Side-chain changes in a minibinder against a DUF1801 protein

The target was a DUF1801 domain-containing protein from the Terrabacteria group: MLATDAFPATFARLRAVLAPLAPSLLVTTDGPDRFSLDAPSSSLYPDGLFCGEARVGKRYVSYHLMPVYVFPDLLDAMSPALARRMQGKSCFNFLGIDDSAVAELEALTAVGLARYRAEGLVG

The starting binder was a helical design of 63 residues: MSKEDIFLFLERSLIPVELVDDFYEIYEFYKKTGDYDEVFDSYFDKYKPVNIIAFIKFIKKNQ

Structure prediction before any mutation:
């Protein structure tokens, strides 16, 4: 069994974490391999501000959550298991994903968006 | 994209405008790699991440 056989299911789960945010954000990409959200334009960022993305890549399905890089303190309570999915400075990488990681990403995504709003980054 | 375009982005975003040459280097790097992950991995430690994130969106809108 190839690891990539799980990618459509993994993507669907990660997309489902972001999808509830779509009514209050801008959907900039919505396809079978990619789902992207921007914070809408504001006076400081008239082009909008990248907020998050689920993306099927060659080796991983990636989850991008930009608030945790703008406000690194949001990562202080992250479980060691989820921390092992962070690669580089911009995303979490998954082959498959379990219910506890999905729930943790849901919580982290909610606090990340709330922090963007509290700091005036959502127009 | 010109250095004047970058100057206006920096000014509007309240980023020091003396960084125009530094941000031109970021633009050239993005143009070469075509990948925002590569830019973030290279530049998040050097500049405020919010400014890099906003700059990539600005570049994409102005291509």
């Amino acid at each position: 069994m190839l690891a990539t056989d799980a990618f459509p299911a993994t993507f669907a789960r990660l997309r489902a974490v972001l999808a509830p945010l779509a009514p209050s954000l801008l959907v900039t990409t919505d396809g079978p391999d990619r789902f992207s959200l921007d914070a809408p334009s504001s006076s400081l960022y008239p082009d909008g501000l990248f907020c998050g993305e689920a993306r099927v890549g060659k080796r991983y399905v990636s989850y991008h959550l930009m608030p945790v890089y703008v406000f690194p303190d949001l990562l202080d309570a992250m479980s060691p298991a989820l921390a092992r999915r962070m690669q580089g400075k911009s995303c979490f990488n998954f082959l498959g994903i379990d219910d506890s990681a999905v729930a943790e990403l849901e919580a982290l995504t909610a606090v990340g968006l709330a922090r963007y709003r509290a700091e005036g980054l959502v127009g | 994209m010109s250095k004047e375009d970058i100057f206006l982005f920096l000014e509007r975003s309240l980023i020091p405008v003396e960084l125009v040459d530094d941000f031109y280097e970021i633009y050239e790097f993005y143009k070469k790699t075509g990948d925002y992950d590569e830019v973030f991995d290279s530049y998040f430690d050097k500049y405020k991440p919010v400014n890099i994130i906003a700059f990539i969106k600005f570049i994409k809108k102005n291509q």

The site on the target centered on a hydrophobic patch formed by Leu49, Phe50, Met66, Tyr69 and Val70. Around it lay a loop carrying Tyr45, Pro46 and Asp47, and polar strand residues including Asp38, Glu53 and His64. Every structure and outcome here was computed, with nothing measured in a lab. Each variant was made from the best design so far, called the template, and compared with it.

The first variant carried R12Y, in helix 1, where the binder's arginine had rested against target Pro46. The calculation strongly disfavored it. No reliable pose emerged, but a flexible, positive side chain may have suited this acidic loop better than a rigid ring.

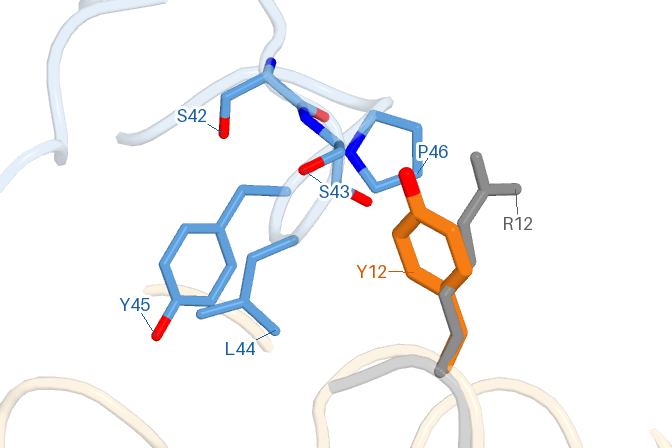
R12Y is laid onto the earlier pose near target Leu44, Tyr45 and Pro46, with the old side chain gray, the new one orange and target residues blue. Dashes in these pictures mark polar contacts in a single prediction; a bond that most other predictions lack is treated as absent in the text.

Next came F40Y, D41E and F44Y in helix 3. Binder Phe40 had touched target Phe50 and Met66, Asp41 had met target Gly88 and the Lys89 backbone, and Phe44 had leaned on target Tyr69 and Lys89. This set was heavily disfavored, and the binder could not be placed with confidence. Burying new hydroxyls may have been costly, though no single change could be blamed.

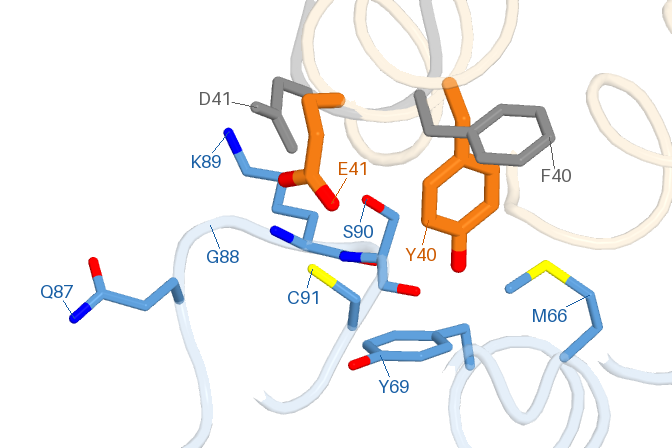
F40Y and D41E are laid onto the earlier pose near target Met66, Tyr69, Gly88 and Lys89.

F44I alone replaced the binder ring that lay against target Tyr69 and Lys89. It was disfavored by a wide margin and gave no dependable pose. A side chain branching so near the backbone perhaps fitted poorly here.

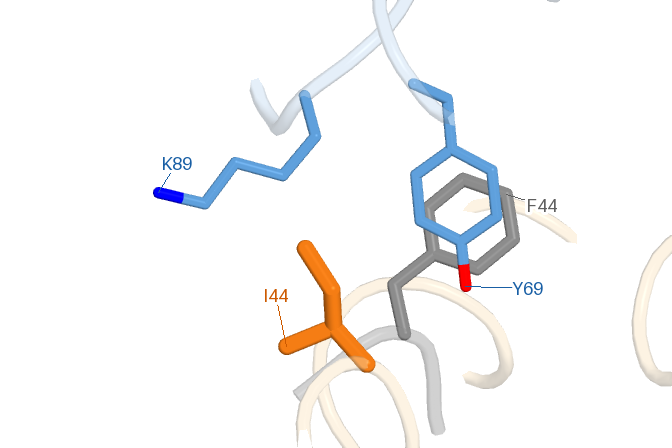
F44I is shown beside target Tyr69 and Lys89.

Another variant combined S13N, F44G and I53V. Binder Ser13 had grazed target Leu44, Phe44 had lain on target Tyr69 and Lys89, and Ile53, in helix 4, had covered target Leu49, Phe50 and Met66. The calculation favored the combination, which became the template. Asn13 now met target Tyr45 and hydrogen-bonded to Asp47, while the Gly44 backbone bonded to target Tyr69. Val53 kept the isoleucine's partners and added target Tyr69 and Val70. Elsewhere, binder Phe9 reached target Asp47, and Phe40 left target Phe50. Smaller side chains may have let the helices settle differently, but the credit belonged to the set.

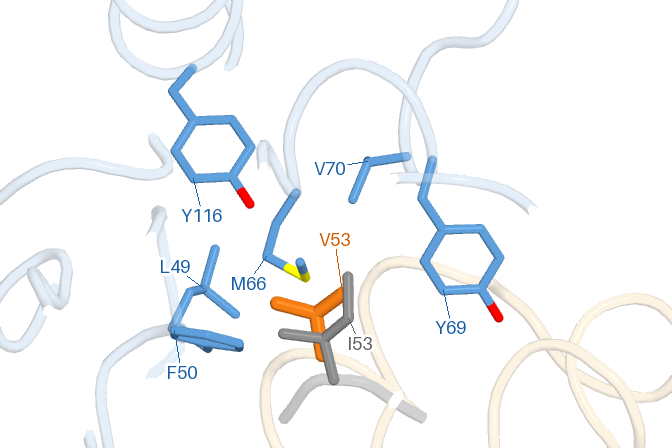
I53V is shown among target Leu49, Phe50, Met66, Tyr69 and Val70.

K60R changed a helix 4 lysine that had only brushed target Ser36, Phe50 and Glu53. It was favored and carried forward. The arginine hydrogen-bonded to Ser36, lay against Phe50 and formed a salt bridge with Glu53. Its broad guanidinium group probably gained enough from these partners to offset the positive charge of target Arg34 nearby.

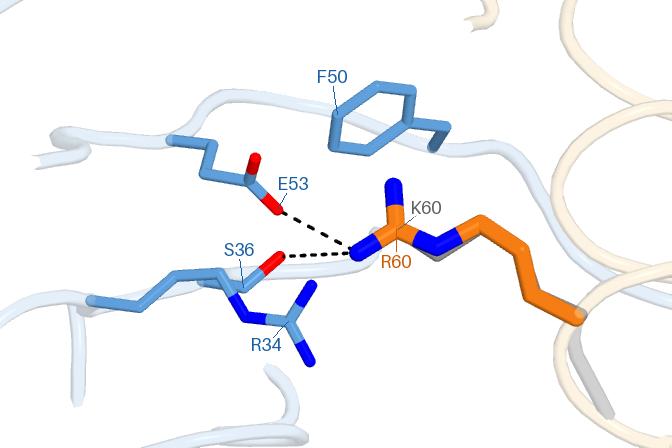
K60R is shown with target Arg34, Ser36, Phe50 and Glu53.

F40N, I52K and K57Q were then tried together. Binder Phe40 had contacted target Met66 and Tyr69, and Ile52 had skimmed that tyrosine. Lys57 had stretched along target residues Asp47 to Phe50, with a salt bridge to Asp38. The calculation sharply disfavored this variant. Asn40 found no lasting partner, Lys52 lay on Tyr69, and Gln57 made hydrogen bonds in place of the salt bridge. Binder Phe9 and Asn13 also lost their hold on the target loop. Giving up both an aromatic contact and a charge pair plausibly contributed.

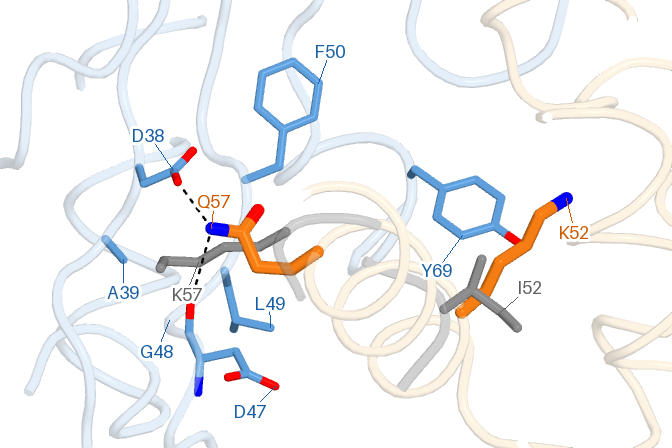
K57Q and I52K are shown with target Asp38, Asp47, Leu49 and Tyr69.

K57L by itself replaced the binder lysine paired with target Asp38. The change was disfavored. Leucine kept most of the packing, including target Leu49 and Phe50, but lost the salt bridge, which suggested that a greasy group was a poor neighbor for the aspartate.

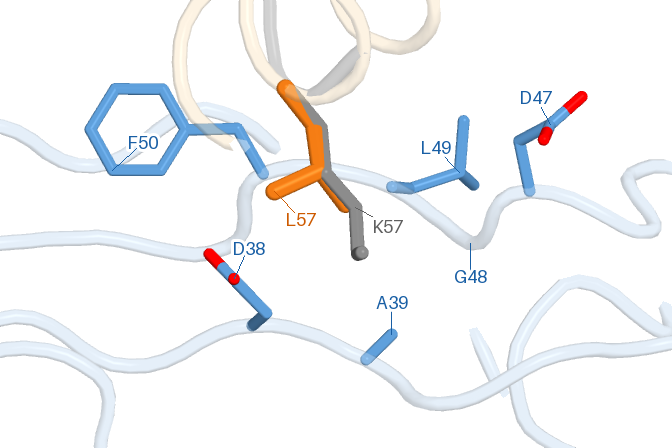
K57L is shown near target Asp38, Gly48, Leu49 and Phe50.

The next variant held Y36N, P49I and V50M. Binder Tyr36 had touched target Phe50 and hydrogen-bonded to Glu53 and His64. Pro49 had sat on target Tyr69, and Val50 among target Tyr45, Leu49, Val70 and Leu121. Strongly disfavored by the calculation, this variant had no trustworthy pose. Either losing the tyrosine or crowding the patch could have been responsible.

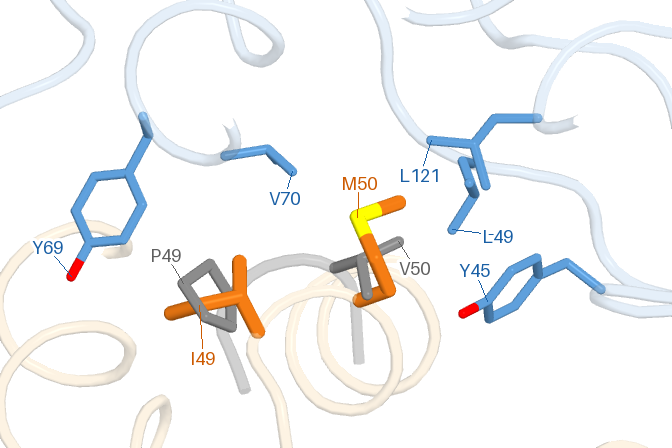
V50M and P49I are shown with target Tyr45, Leu49, Tyr69, Val70 and Leu121.

K61R altered a lysine near the binder's end that had no consistent contact in the template. The calculation was essentially indifferent, so the lysine stayed. Arg61 did form a salt bridge with target Asp47, but a pair at the rim may have gained little over contact with water.

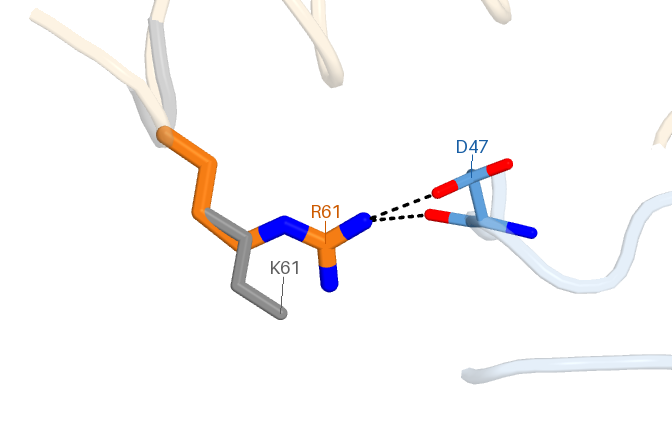
K61R is shown beside target Asp47.

N13D changed the binder asparagine that touched target Tyr45 and hydrogen-bonded to Asp47. It was heavily disfavored. The aspartate lost that bond and only grazed the loop, and binder Phe9 and Asn51 lost their loop contacts too. Since the shape hardly changed, the likely cause was trading a hydrogen-bond donor for a negative charge beside Asp47.

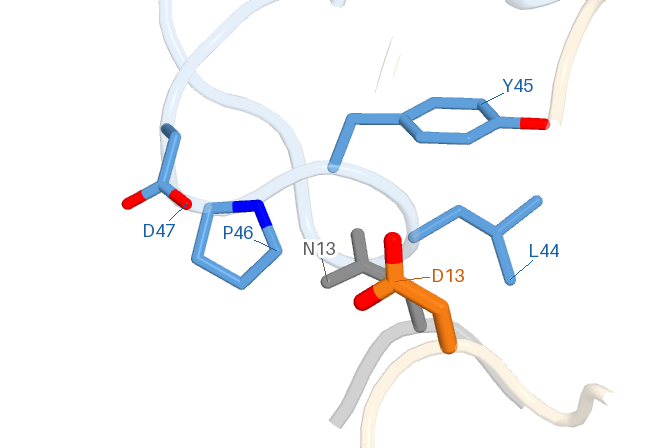
N13D is shown with target Leu44, Tyr45, Pro46 and Asp47.

Then came G44S, N51Y and K57G. Binder Gly44 had bonded to target Tyr69, Asn51 to target Tyr45, and Lys57 had paired with target Asp38. The set was neither clearly favored nor disfavored, and the template stood. Ser44 still bonded to Tyr69, while Tyr51 and Gly57 made only glancing contact. Binder Lys61 took over the salt bridge to Asp38, which may have compensated for the missing lysine.

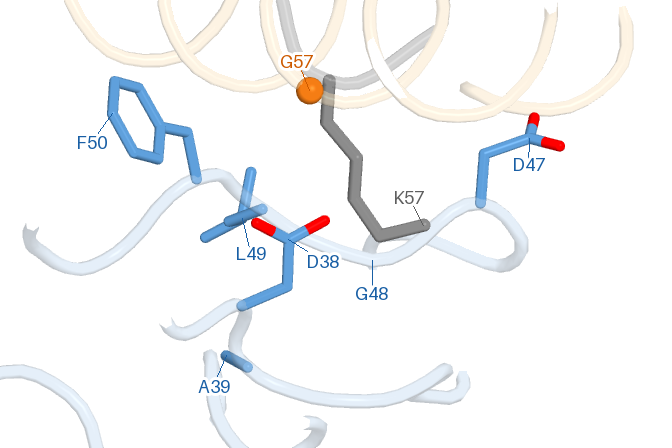
K57G is shown near target Asp38, Asp47 and Phe50.

Y36I, F40Y and G44W all fell in helix 3. Binder Tyr36 had engaged target Phe50, Glu53 and His64, Phe40 had met target Met66 and Tyr69, and Gly44 had bonded to that same tyrosine. The calculation disfavored the trio by a large margin. Tyr40 and Trp44 both contacted Tyr69, but Ile36 had no stable partner, and binder Phe9 and Asn13 lost their loop contacts. The missing Tyr36 hydrogen bonds were a plausible cause, though not one tested alone.

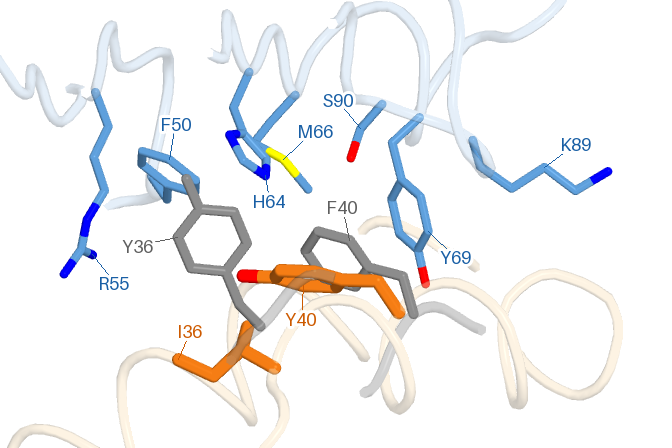
F40Y and Y36I are shown with target Phe50, His64, Met66 and Tyr69.

R12N replaced the binder arginine that rested on target Pro46 and, in this template, formed a salt bridge with Asp47. It was disfavored. Asparagine scarcely reached either residue, suggesting, as the tyrosine had, that this position benefited from length and positive charge.

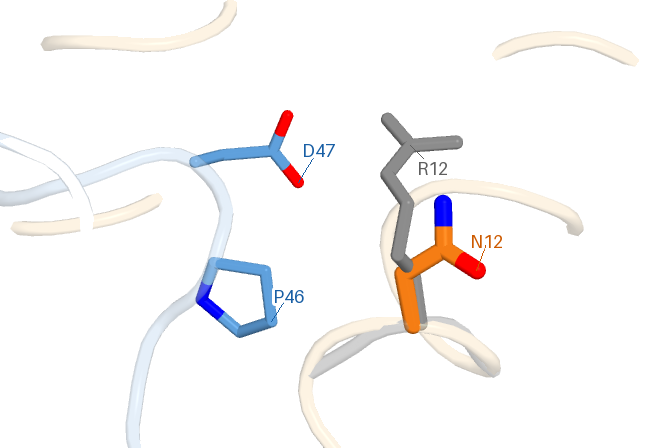
R12N is shown beside target Pro46 and Asp47.

F9W, A54T and R60P came as a group. Binder Phe9 had touched target Asp47, Ala54 had met target Tyr45, and Arg60 had engaged target Ser36, Phe50 and Glu53. The calculation strongly disfavored them and left the pose uncertain. Proline could not supply the arginine's bonds and may have distorted helix 4, although the two bulkier residues could also have interfered.

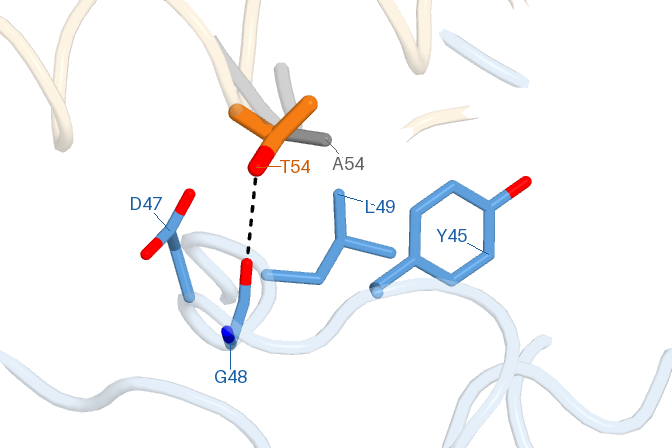
A54T is shown near target Tyr45, Asp47, Gly48 and Leu49.

F58Q exchanged a helix 4 ring that only skimmed target Asp47. The result was about level with the template, and the change was not kept. Glutamine stayed equally peripheral, so the position seemed to contribute little, even though binder Phe9 lost its contact with Asp47.

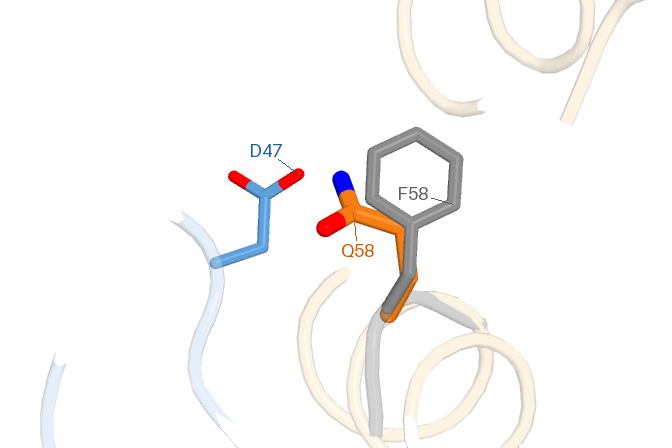
F58Q is shown beside target Asp47.

D37E lengthened a helix 3 aspartate that had formed a salt bridge with target Arg55 and a hydrogen bond with His64. The calculation favored it, and it joined the template. Glu37 gave up Arg55, but hydrogen-bonded to target His64 and Ser90 and rested against His64 and Cys91. Binder Ile52 also settled onto target Tyr69. The extra methylene probably let the same charge reach better-placed partners.

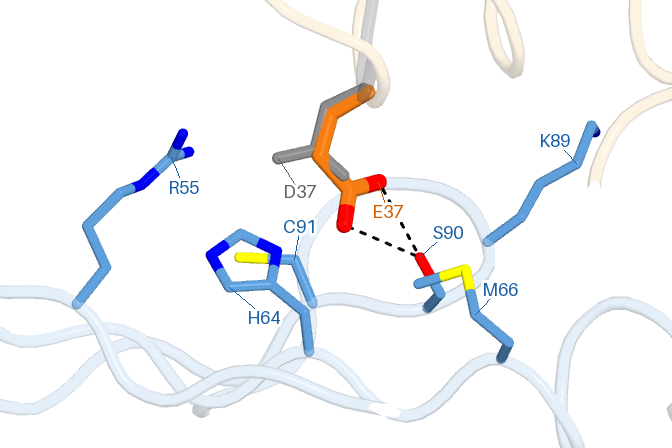
D37E is shown with target Arg55, His64, Ser90 and Cys91.

The best design overall carried S13N, D37E, F44G, I53V and K60R. It had a confidently predicted interface and was strongly favored over the start. Its sequence was: MSKEDIFLFLERNLIPVELVDDFYEIYEFYKKTGDYEEVFDSYGDKYKPVNIVAFIKFIRKNQ

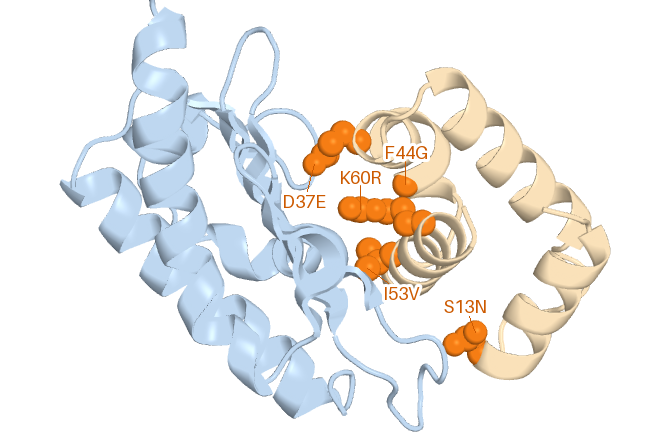
The whole final complex is shown with the target pale blue, the binder pale orange and the side chains that differ from the start as orange spheres.

In sum, the predictions favored compact hydrophobic residues at binder positions 49, 50, 53 and 54, together with Phe40, over the target's central patch and Tyr45. They also favored designs with a small residue at 44, beside target Tyr69, and a tyrosine at 36, bonded to target Glu53 and His64. These preferences rested mostly on contacts and grouped changes.

Single changes gave firmer evidence at the polar rim. The predictions favored binder Arg12 and the neutral donor Asn13 at target Asp47, Lys57 at target Asp38, Arg60 at target Ser36 and Glu53, and Glu37 at target His64 and Ser90. Binder positions 58 and 61 tolerated what was tried. The changes to avoid were an acid at 13, loss of the arginine at 12, isoleucine at 44, leucine at 57 and, less certainly, removal of the aromatic rings at 36 and 40 or a proline at 60.